# Minibinder variants against a Holdemanella oxidoreductase

The target is an NAD(P)H-dependent oxidoreductase from Holdemanella, possibly a single domain of it.

Target sequence: MKSLVYIDACMRKESRTRRIAEPIISKLSERYTITKFVLNELPLEIVKEDLIQQRLYGNYDPQSLLWAKKICDADRIVIAAPFWDMSYPAALKNFFELCSIGGLVLWM

Starting binder, the first reference: SIKGYEVIGIFAIDSNGNRIYEKATKRTRKFYKDELGITLTEKQALKIVSQIDNIFIFKKLPEN

Co-folded model of the target and the binder:
């Protein structure tokens, strides 16, 4: 069965965007195995010198490797992203940095 | 965009915070038909677009 990664970047308990996204995910779960990341519930540390130095030596923590593998292997990626402060939530960029996934551009 | 992926999803708000109803409605109708097998009317799609900010959906591109 194909894989889908759902990233819930709705950082509030109540979100109209999440409410629309969830039925879509439920329908897709009929054809995809869903891996869900709720960013509000993750320990999203900002990338700083310690982590940068470890990665220069090729040392990645097991959690970051697992997250990165799930995302990179996914046939679909769905991101529910409310519009905050004239952009997408900072947690989303932070998550992608922790997973070493570059090139995230959500607007043209 | 995400490297190796095509965007096929719903964008209701542009980078300036403005709702892009015509463009977003067209994308929503296409996404529901292509991915969910659901044919939305223009009115149904407009209702969805008016209620969300952005739901980005990426489809993995074929390997060369």
């Amino acid at each position: 069965m194909k894989s889908l990664v759902y990233i819930d970047a709705c950082m509030r308990k109540e979100s109209r965007t999440r409410r629309i996204a969830e039925p879509i995910i439920s329908k897709l779960s009929e054809r995809y195995t869903i891996t869900k990341f709720v960013l509000n519930e993750l320990p999203l540390e900002i990338v700083k010198e310690d982590l940068i130095q470890q990665r220069l030596y090729g040392n990645y923590d097991p959690q970051s490797l697992l997250w990165a593998k799930k995302i990179c292997d996914a046939d679909r990626i769905v991101i529910a992203a409310p519009f905050w402060d004239m952009s997408y939530p900072a947690a989303l960029k932070n998550f992608f940095e922790l997973c070493s996934i570059g090139g995230l551009v959500l607007w043209m | 965009s995400i490297k190796g992926y095509e965007v096929i999803g719903i964008f209701a708000i542009d980078s300036n915070g403005n709702r892009i109803y015509e463009k977003a409605t067209k994308r929503t109708r296409k996404f529901y038909k292509d991915e969910l097998g659901i044919t939305l009317t223009e009115k149904q799609a407009l209702k969805i677009v008016s209620q969300i900010d952005n739901i980005f959906i990426f489809k993995k591109l074929p390997e060369n």

All structures and changes in binding described here are computed predictions, not measurements.

1. I52A shortens a residue in the binder's second helix that packs against target T17 and I20. The calculation favors this variant, and it becomes the reference. A52 keeps the contact with I20 and gives up the packing on T17. A small side chain may sit more comfortably against this target helix than a branched one.

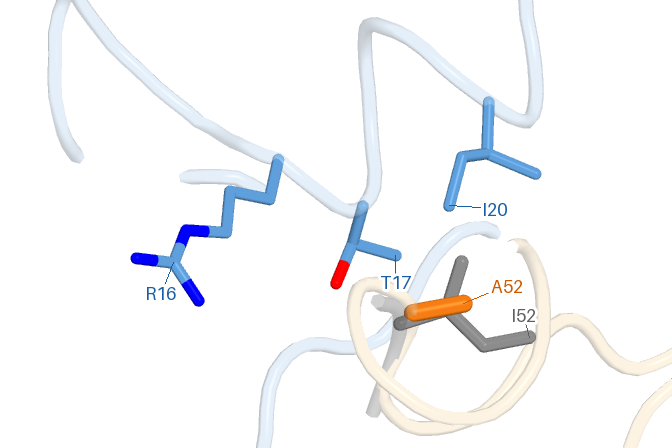
I52A beside target R16, T17 and I20, with the old side chain in gray, the new one in orange and target residues in blue. These views use one predicted model apiece and draw its polar contacts as dashes; the text goes by what most predictions agree on, which may be fewer bonds.

2. S1H replaces the binder's first residue, whose backbone hydrogen-bonds with that of target V105. The variant is disfavored by the calculation. H1 rests on target W107 and the backbone bond is gone, as are the contacts of binder S15 with W107 and binder F56 with target L106. The ring probably displaces more than it adds.

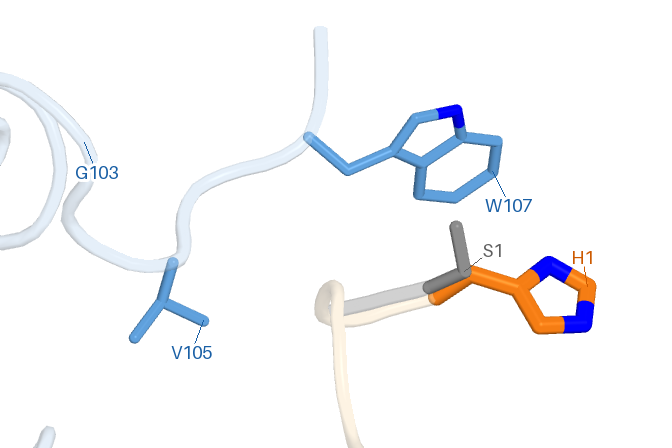
S1H with target G103, V105 and W107.

3. Q51E puts a negative charge in the second helix, where the glutamine only grazes target R16, T17 and I20. Predicted binding is essentially unchanged, so the reference stays. E51 forms no salt bridge with R16, and binder D53 and I55 lose contact with T17. The charge seems too loosely placed to help.

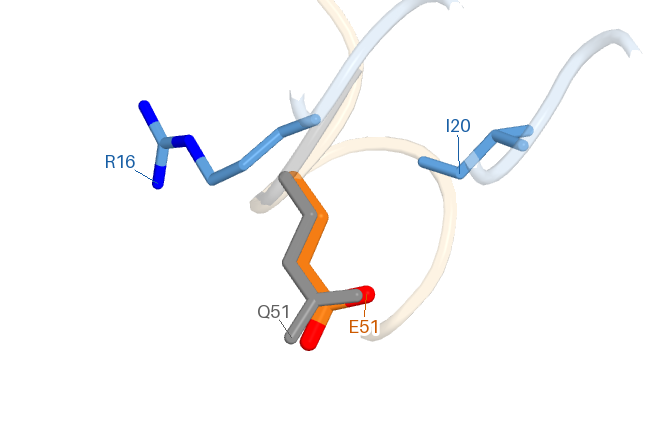
Q51E near target R16 and I20.

4. I2L alters a binder loop residue that lies against target F96 and L104. The calculation shows no real preference, and the reference is kept. L2 shifts to target G103 and L104. Binder F56 and F58 gain packing, while binder S1 and Y5 each lose a hydrogen bond, so the changes may cancel.

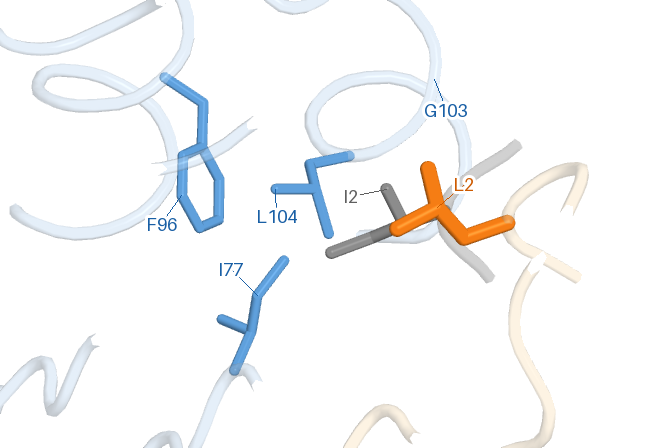
I2L with target I77, F96, G103 and L104.

5. S1W places the largest side chain at the serine whose backbone pairs with target V105. The calculation disfavors it. W1 only brushes target G103, L104 and V105, the pairing is lost, and binder I2 leaves target F96. Together with S1H, this suggests that the terminus accommodates rings poorly.

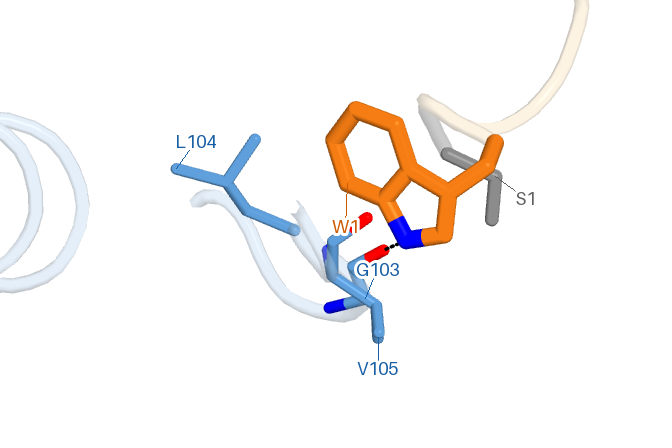
S1W beside target G103, L104 and V105.

6. S1V, S15F, I57D and K59G are made together. In the reference, S1 pairs with target V105, S15 touches W107, and the second-strand residues I57 and K59 lie on target V78 and R76. This variant is strongly disfavored and has no reliable predicted placement. An aspartate against hydrophobic V78 and a flexible glycine in the strand are plausible causes, but neither is isolated.

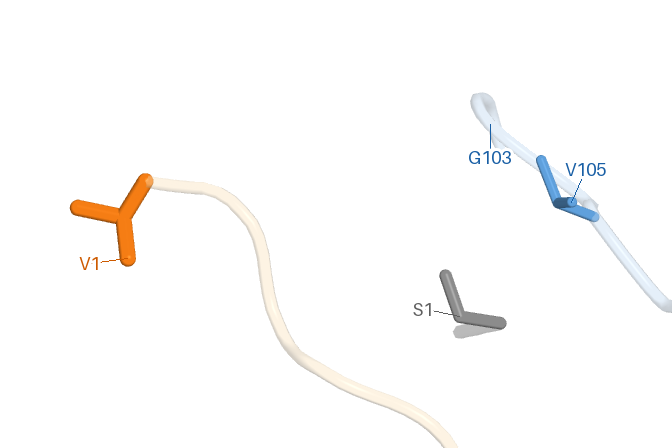
S1V overlaid on the reference pose, with target G103 and V105.

7. D14M replaces a binder loop residue in faint contact with target F83 and W107. The calculation comes out against it. M14 reaches target M108, but binder I13, S15 and F56 lose their packing on target F83, W107 and A81, respectively. The methionine may pull the loop out of position.

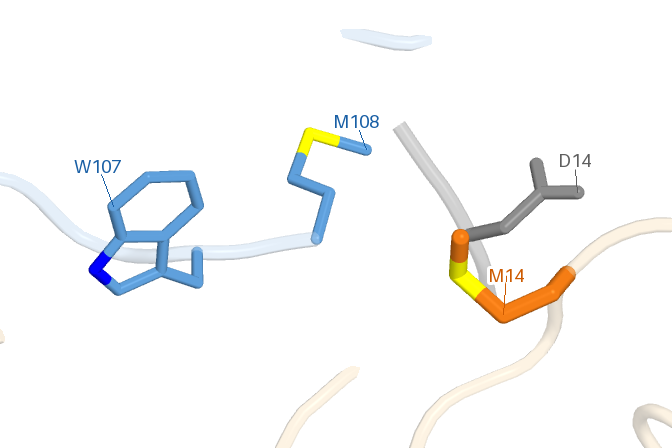
D14M near target W107 and M108.

8. I2L, F11E, Q51E and F58Y are combined. I2 lies on target F96 and L104, F11 has no steady partner, and Q51 grazes the helix around target R16. F58 pairs its backbone with target I77 and packs on I77, I79 and L106. The combination is favored by the calculation and is carried forward as the reference. Y58 keeps the strand pairing and adds a hydrogen bond to target W107. L2 settles among target I77, F96 and W107, the E51 backbone bonds to R16, and E11 remains off the interface. Binder S1 and K3 now pair with the backbone of target M108 and L106. Since I2L and Q51E were neutral alone, the tyrosine is an appealing explanation, but F11E or the combination could equally be responsible.

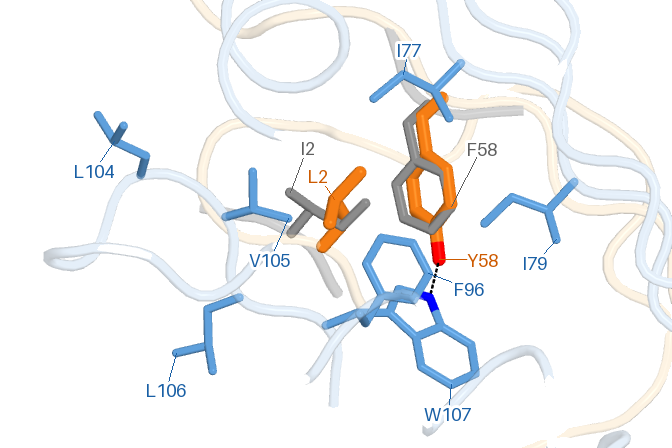
F58Y and I2L with target I77, I79, F96, L106 and W107.

9. E35L, N54L, I57N and Y58K come as a set. E35, in the binder's first helix, forms salt bridges with target R31 and R76, while N54, I57 and Y58 run along target A81, V78 and I77. The calculation strongly disfavors the result. The binder adopts a different pose, with L35 on target I24 and V78 and the other replaced residues making no steady contact. Losing the salt bridges and hydrophobic strand side chains together probably undoes the original arrangement.

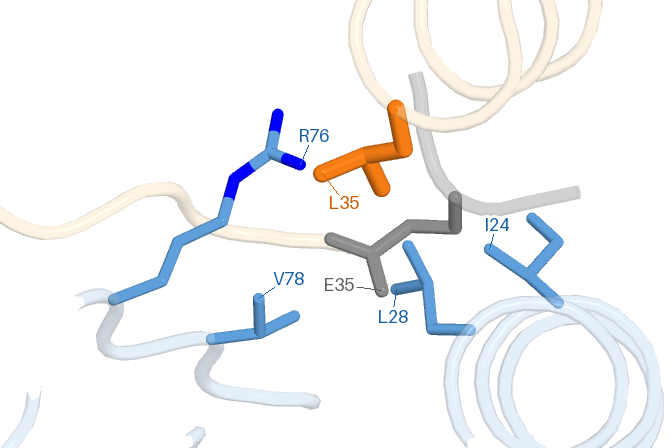
E35L with target I24, L28, R76 and V78, the reference binder overlaid on the variant's pose.

10. The next variant carries I8Q, I13S, K59S and K60L. I8 skims target R76, I13 packs on F83, K59 sits against the like charge of R76, and K60 bonds to the backbone of target C72 and D75. It is heavily disfavored. Q8 and S59 both hydrogen-bond to R76, but S13 leaves F83, L60 loses the bond to C72, and binder L2 slips off target F96 and W107. The new polar contacts apparently cannot offset these losses.

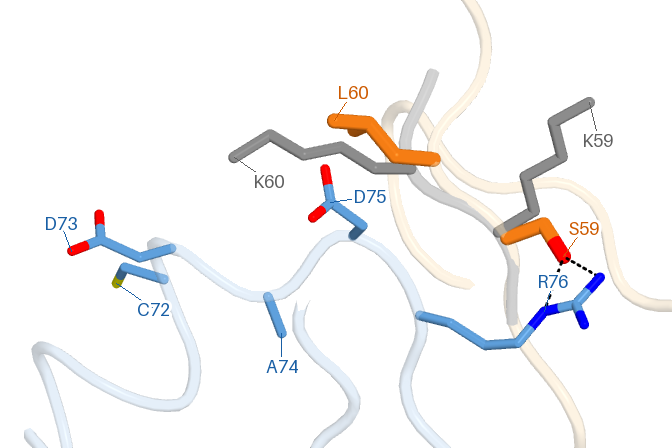
K60L and K59S along target C72 to R76.

11. G17Q, E35P, L36Q and Y58L are introduced at once. G17 lightly touches target F83 and M86, E35 bridges to R31 and R76, L36 packs on I24, K27 and L28, and Y58 contacts I77, I79 and W107. The calculation strongly disfavors this set and finds no dependable pose. A proline in the helix and a polar group on a hydrophobic patch could each contribute.

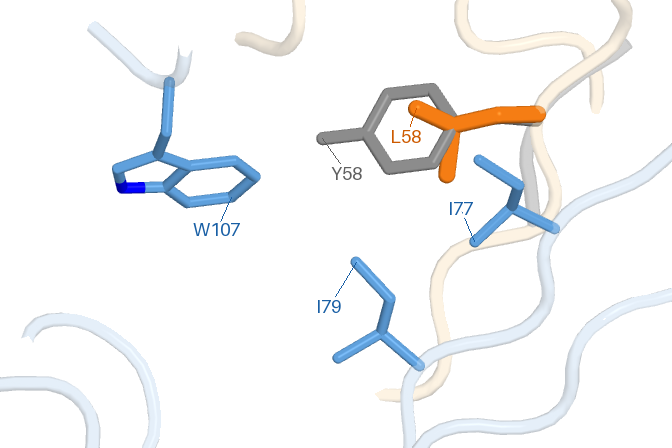
Y58L with target I77, I79 and W107.

12. Y5W enlarges a residue in the binder's first strand that hydrogen-bonds to the backbone of target I71, C72 and A74 and packs on A74 and I77. The replacement is disfavored. W5 spreads over target A74 to I77 without those hydrogen bonds, and binder K60 loses its hold on D75. The tyrosine hydroxyl is probably worth more here than a larger ring.

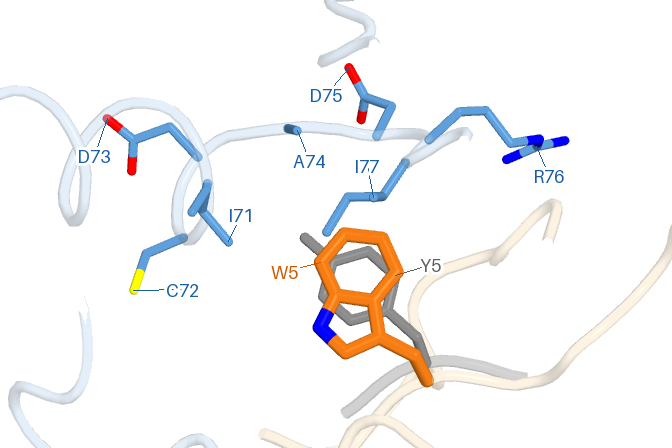
Y5W beside target I71 to I77.

13. L36R, on its own, replaces the first-helix leucine that rests on target I24, K27 and L28. The calculation disfavors it by a wide margin, and the binder can no longer be placed with confidence. A positive charge likely suits neither the hydrophobic I24 and L28 nor the neighboring K27.

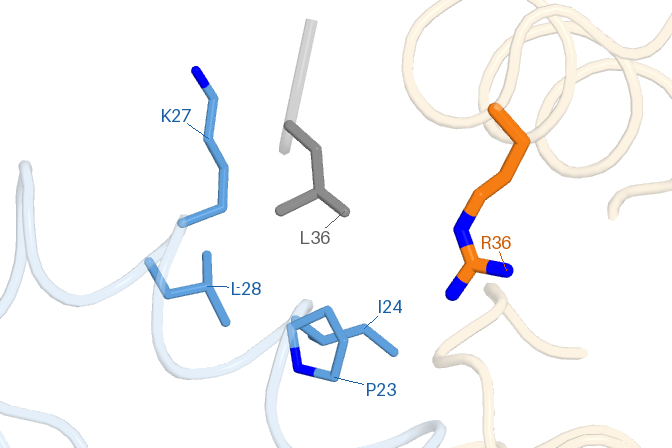
L36R overlaid on the reference pose, with target P23, I24, K27 and L28.

14. I10L, E35M, S50A and N54H are applied together. I10 and S50 lightly touch target I24 and R16, E35 bridges to R31 and R76, and N54 pairs with the backbone of A81. This variant is strongly disfavored. M35 keeps a backbone bond to R31 but cannot form salt bridges. H54 adds packing on target A81 and F83, L10 loses contact, and A50 changes little. The missing charge and the bulkier residue 54 are both suspects.

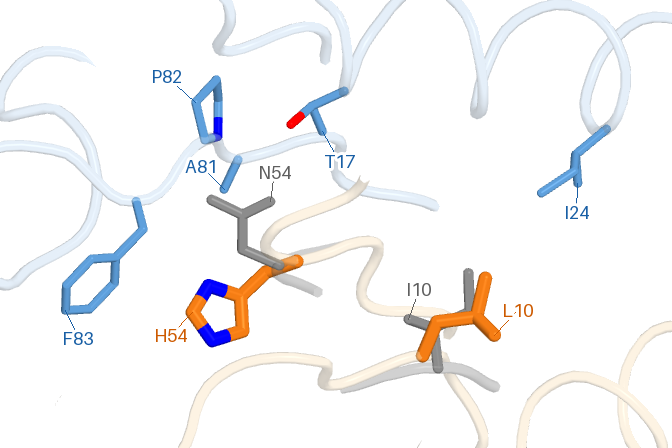
N54H and I10L with target T17, I24, A81, P82 and F83.

15. F31L shrinks a first-helix residue that packs on target I24. The calculation neither favors nor disfavors it, leaving the reference in place. L31 has no steady target contact, which suggests that the ring's touch on I24 is dispensable.

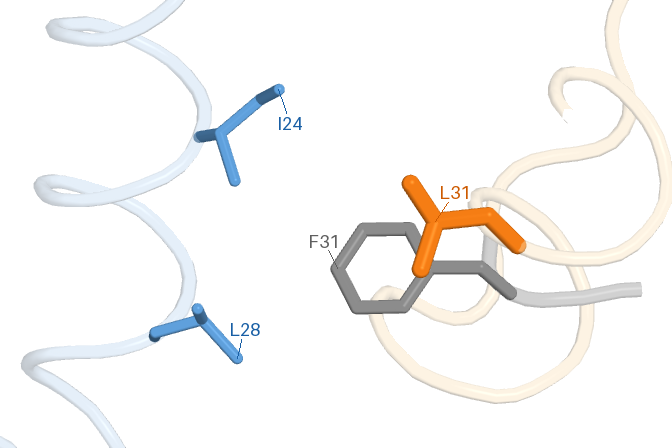
F31L near target I24 and L28.

16. L2I, I8D, L36Y and Y58I form the next set. L2 lies among target I77, F96 and W107, I8 skims R76, L36 covers I24, K27 and L28, and Y58 contacts I77, I79 and W107. The calculation comes down firmly against it, giving no trustworthy pose. Tyrosine may be too large at position 36, and I58 lacks the hydroxyl for W107, but the effects cannot be separated.

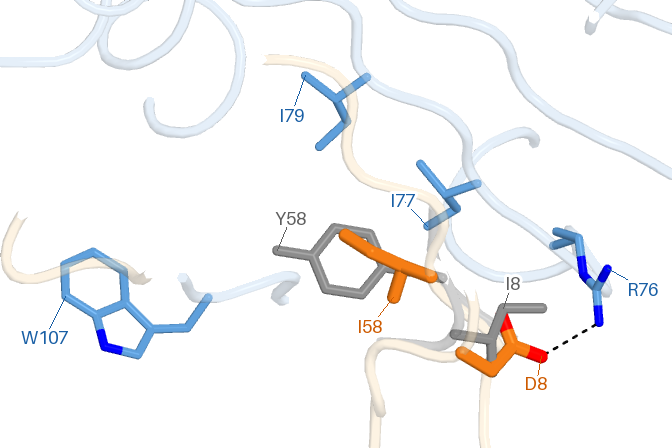
Y58I and I8D with target R76, I77, I79 and W107.

17. N54I changes the binder loop residue just before the second strand, whose backbone pairs with target A81. It is disfavored by the calculation. I54 keeps that pairing and packs on target A81, F83 and Y88, but binder L2, A52 and F56 lose contact with F96, I20 and Y88, respectively. The neutral F31L variant lost the same contacts, so they do not explain the result. Asparagine may simply suit the loop's shape better.

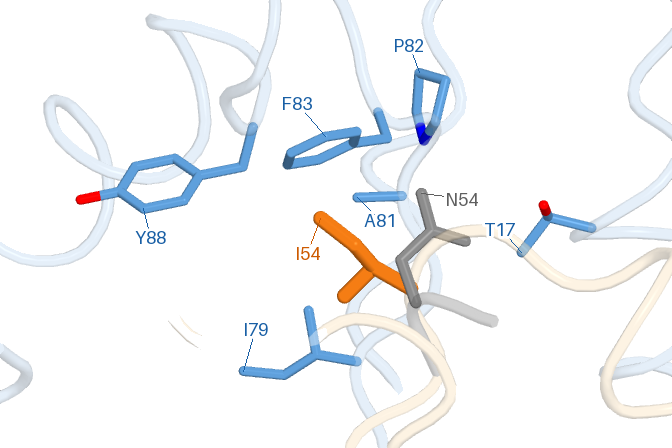
N54I with target A81, P82, F83 and Y88.

18. S1R, L2M, L36E and K59N are tested jointly. S1 pairs with target M108, L2 packs on I77, F96 and W107, L36 on I24, K27 and L28, and K59 on R76. The variant is strongly disfavored, with no credible pose. As with L36R, a charge on the hydrophobic patch is a likely cause, though the other replacements may contribute.

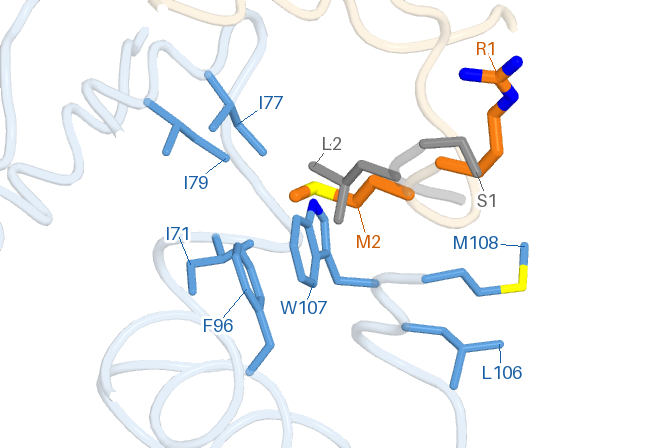
L2M and S1R with target I77, F96, L106, W107 and M108.

19. I13F puts a ring on the binder loop residue that packs against target F83. The calculation favors the replacement, and it joins the reference. F13 stays on F83, and new hydrogen bonds link binder D53 to the F83 backbone, K3 to the backbone of target G103, and E35 to target Y32. Contact between aromatic rings may seat the loop more firmly.

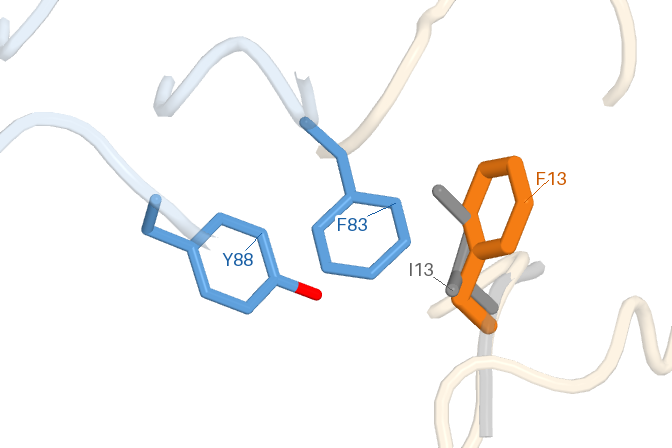
I13F beside target F83 and Y88.

The best design carries I2L, F11E, I13F, Q51E, A at position 52 (I52A) and F58Y. The calculation favors it by a large margin over the starting binder and models its interface with confidence.

Final sequence: SLKGYEVIGIEAFDSNGNRIYEKATKRTRKFYKDELGITLTEKQALKIVSEADNIFIYKKLPEN

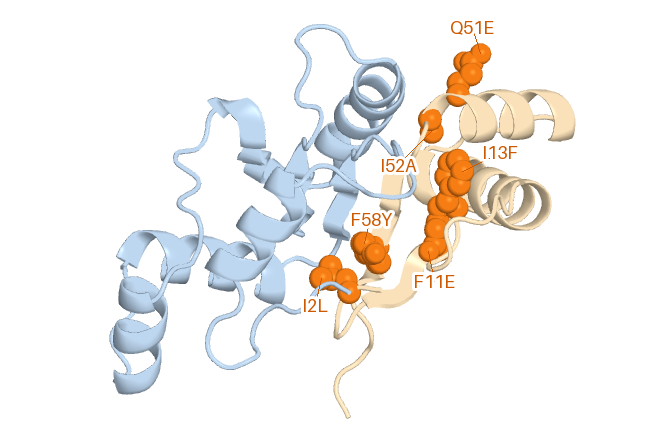
The final complex, with the target in pale blue, the binder in pale orange and side chains that differ from the start as orange spheres.

Against this target, the predictions favor a binder whose residues 54 to 60 pair backbone to backbone with target A81, I79, I77 and D75, with hydrophobic or aromatic side chains at 55 to 58. They favor leucine at 36 on target I24 and L28, tyrosine at 5 for the backbone around target I71 to A74, phenylalanine at 13 against target F83, and a small residue at 52. Glutamate at 35, facing target R31 and R76, and tyrosine at 58, reaching target W107, also appear useful, although neither was tested alone. Binder positions 2, 31 and 51 tolerate the conservative changes tried singly.

The predictions argue against a charge at 36, rings at 1, tryptophan at 5, methionine at 14 and isoleucine at 54. Extra hydrophobic contact is not enough in itself, and it tends to be disfavored when it displaces existing hydrogen bonds or packing.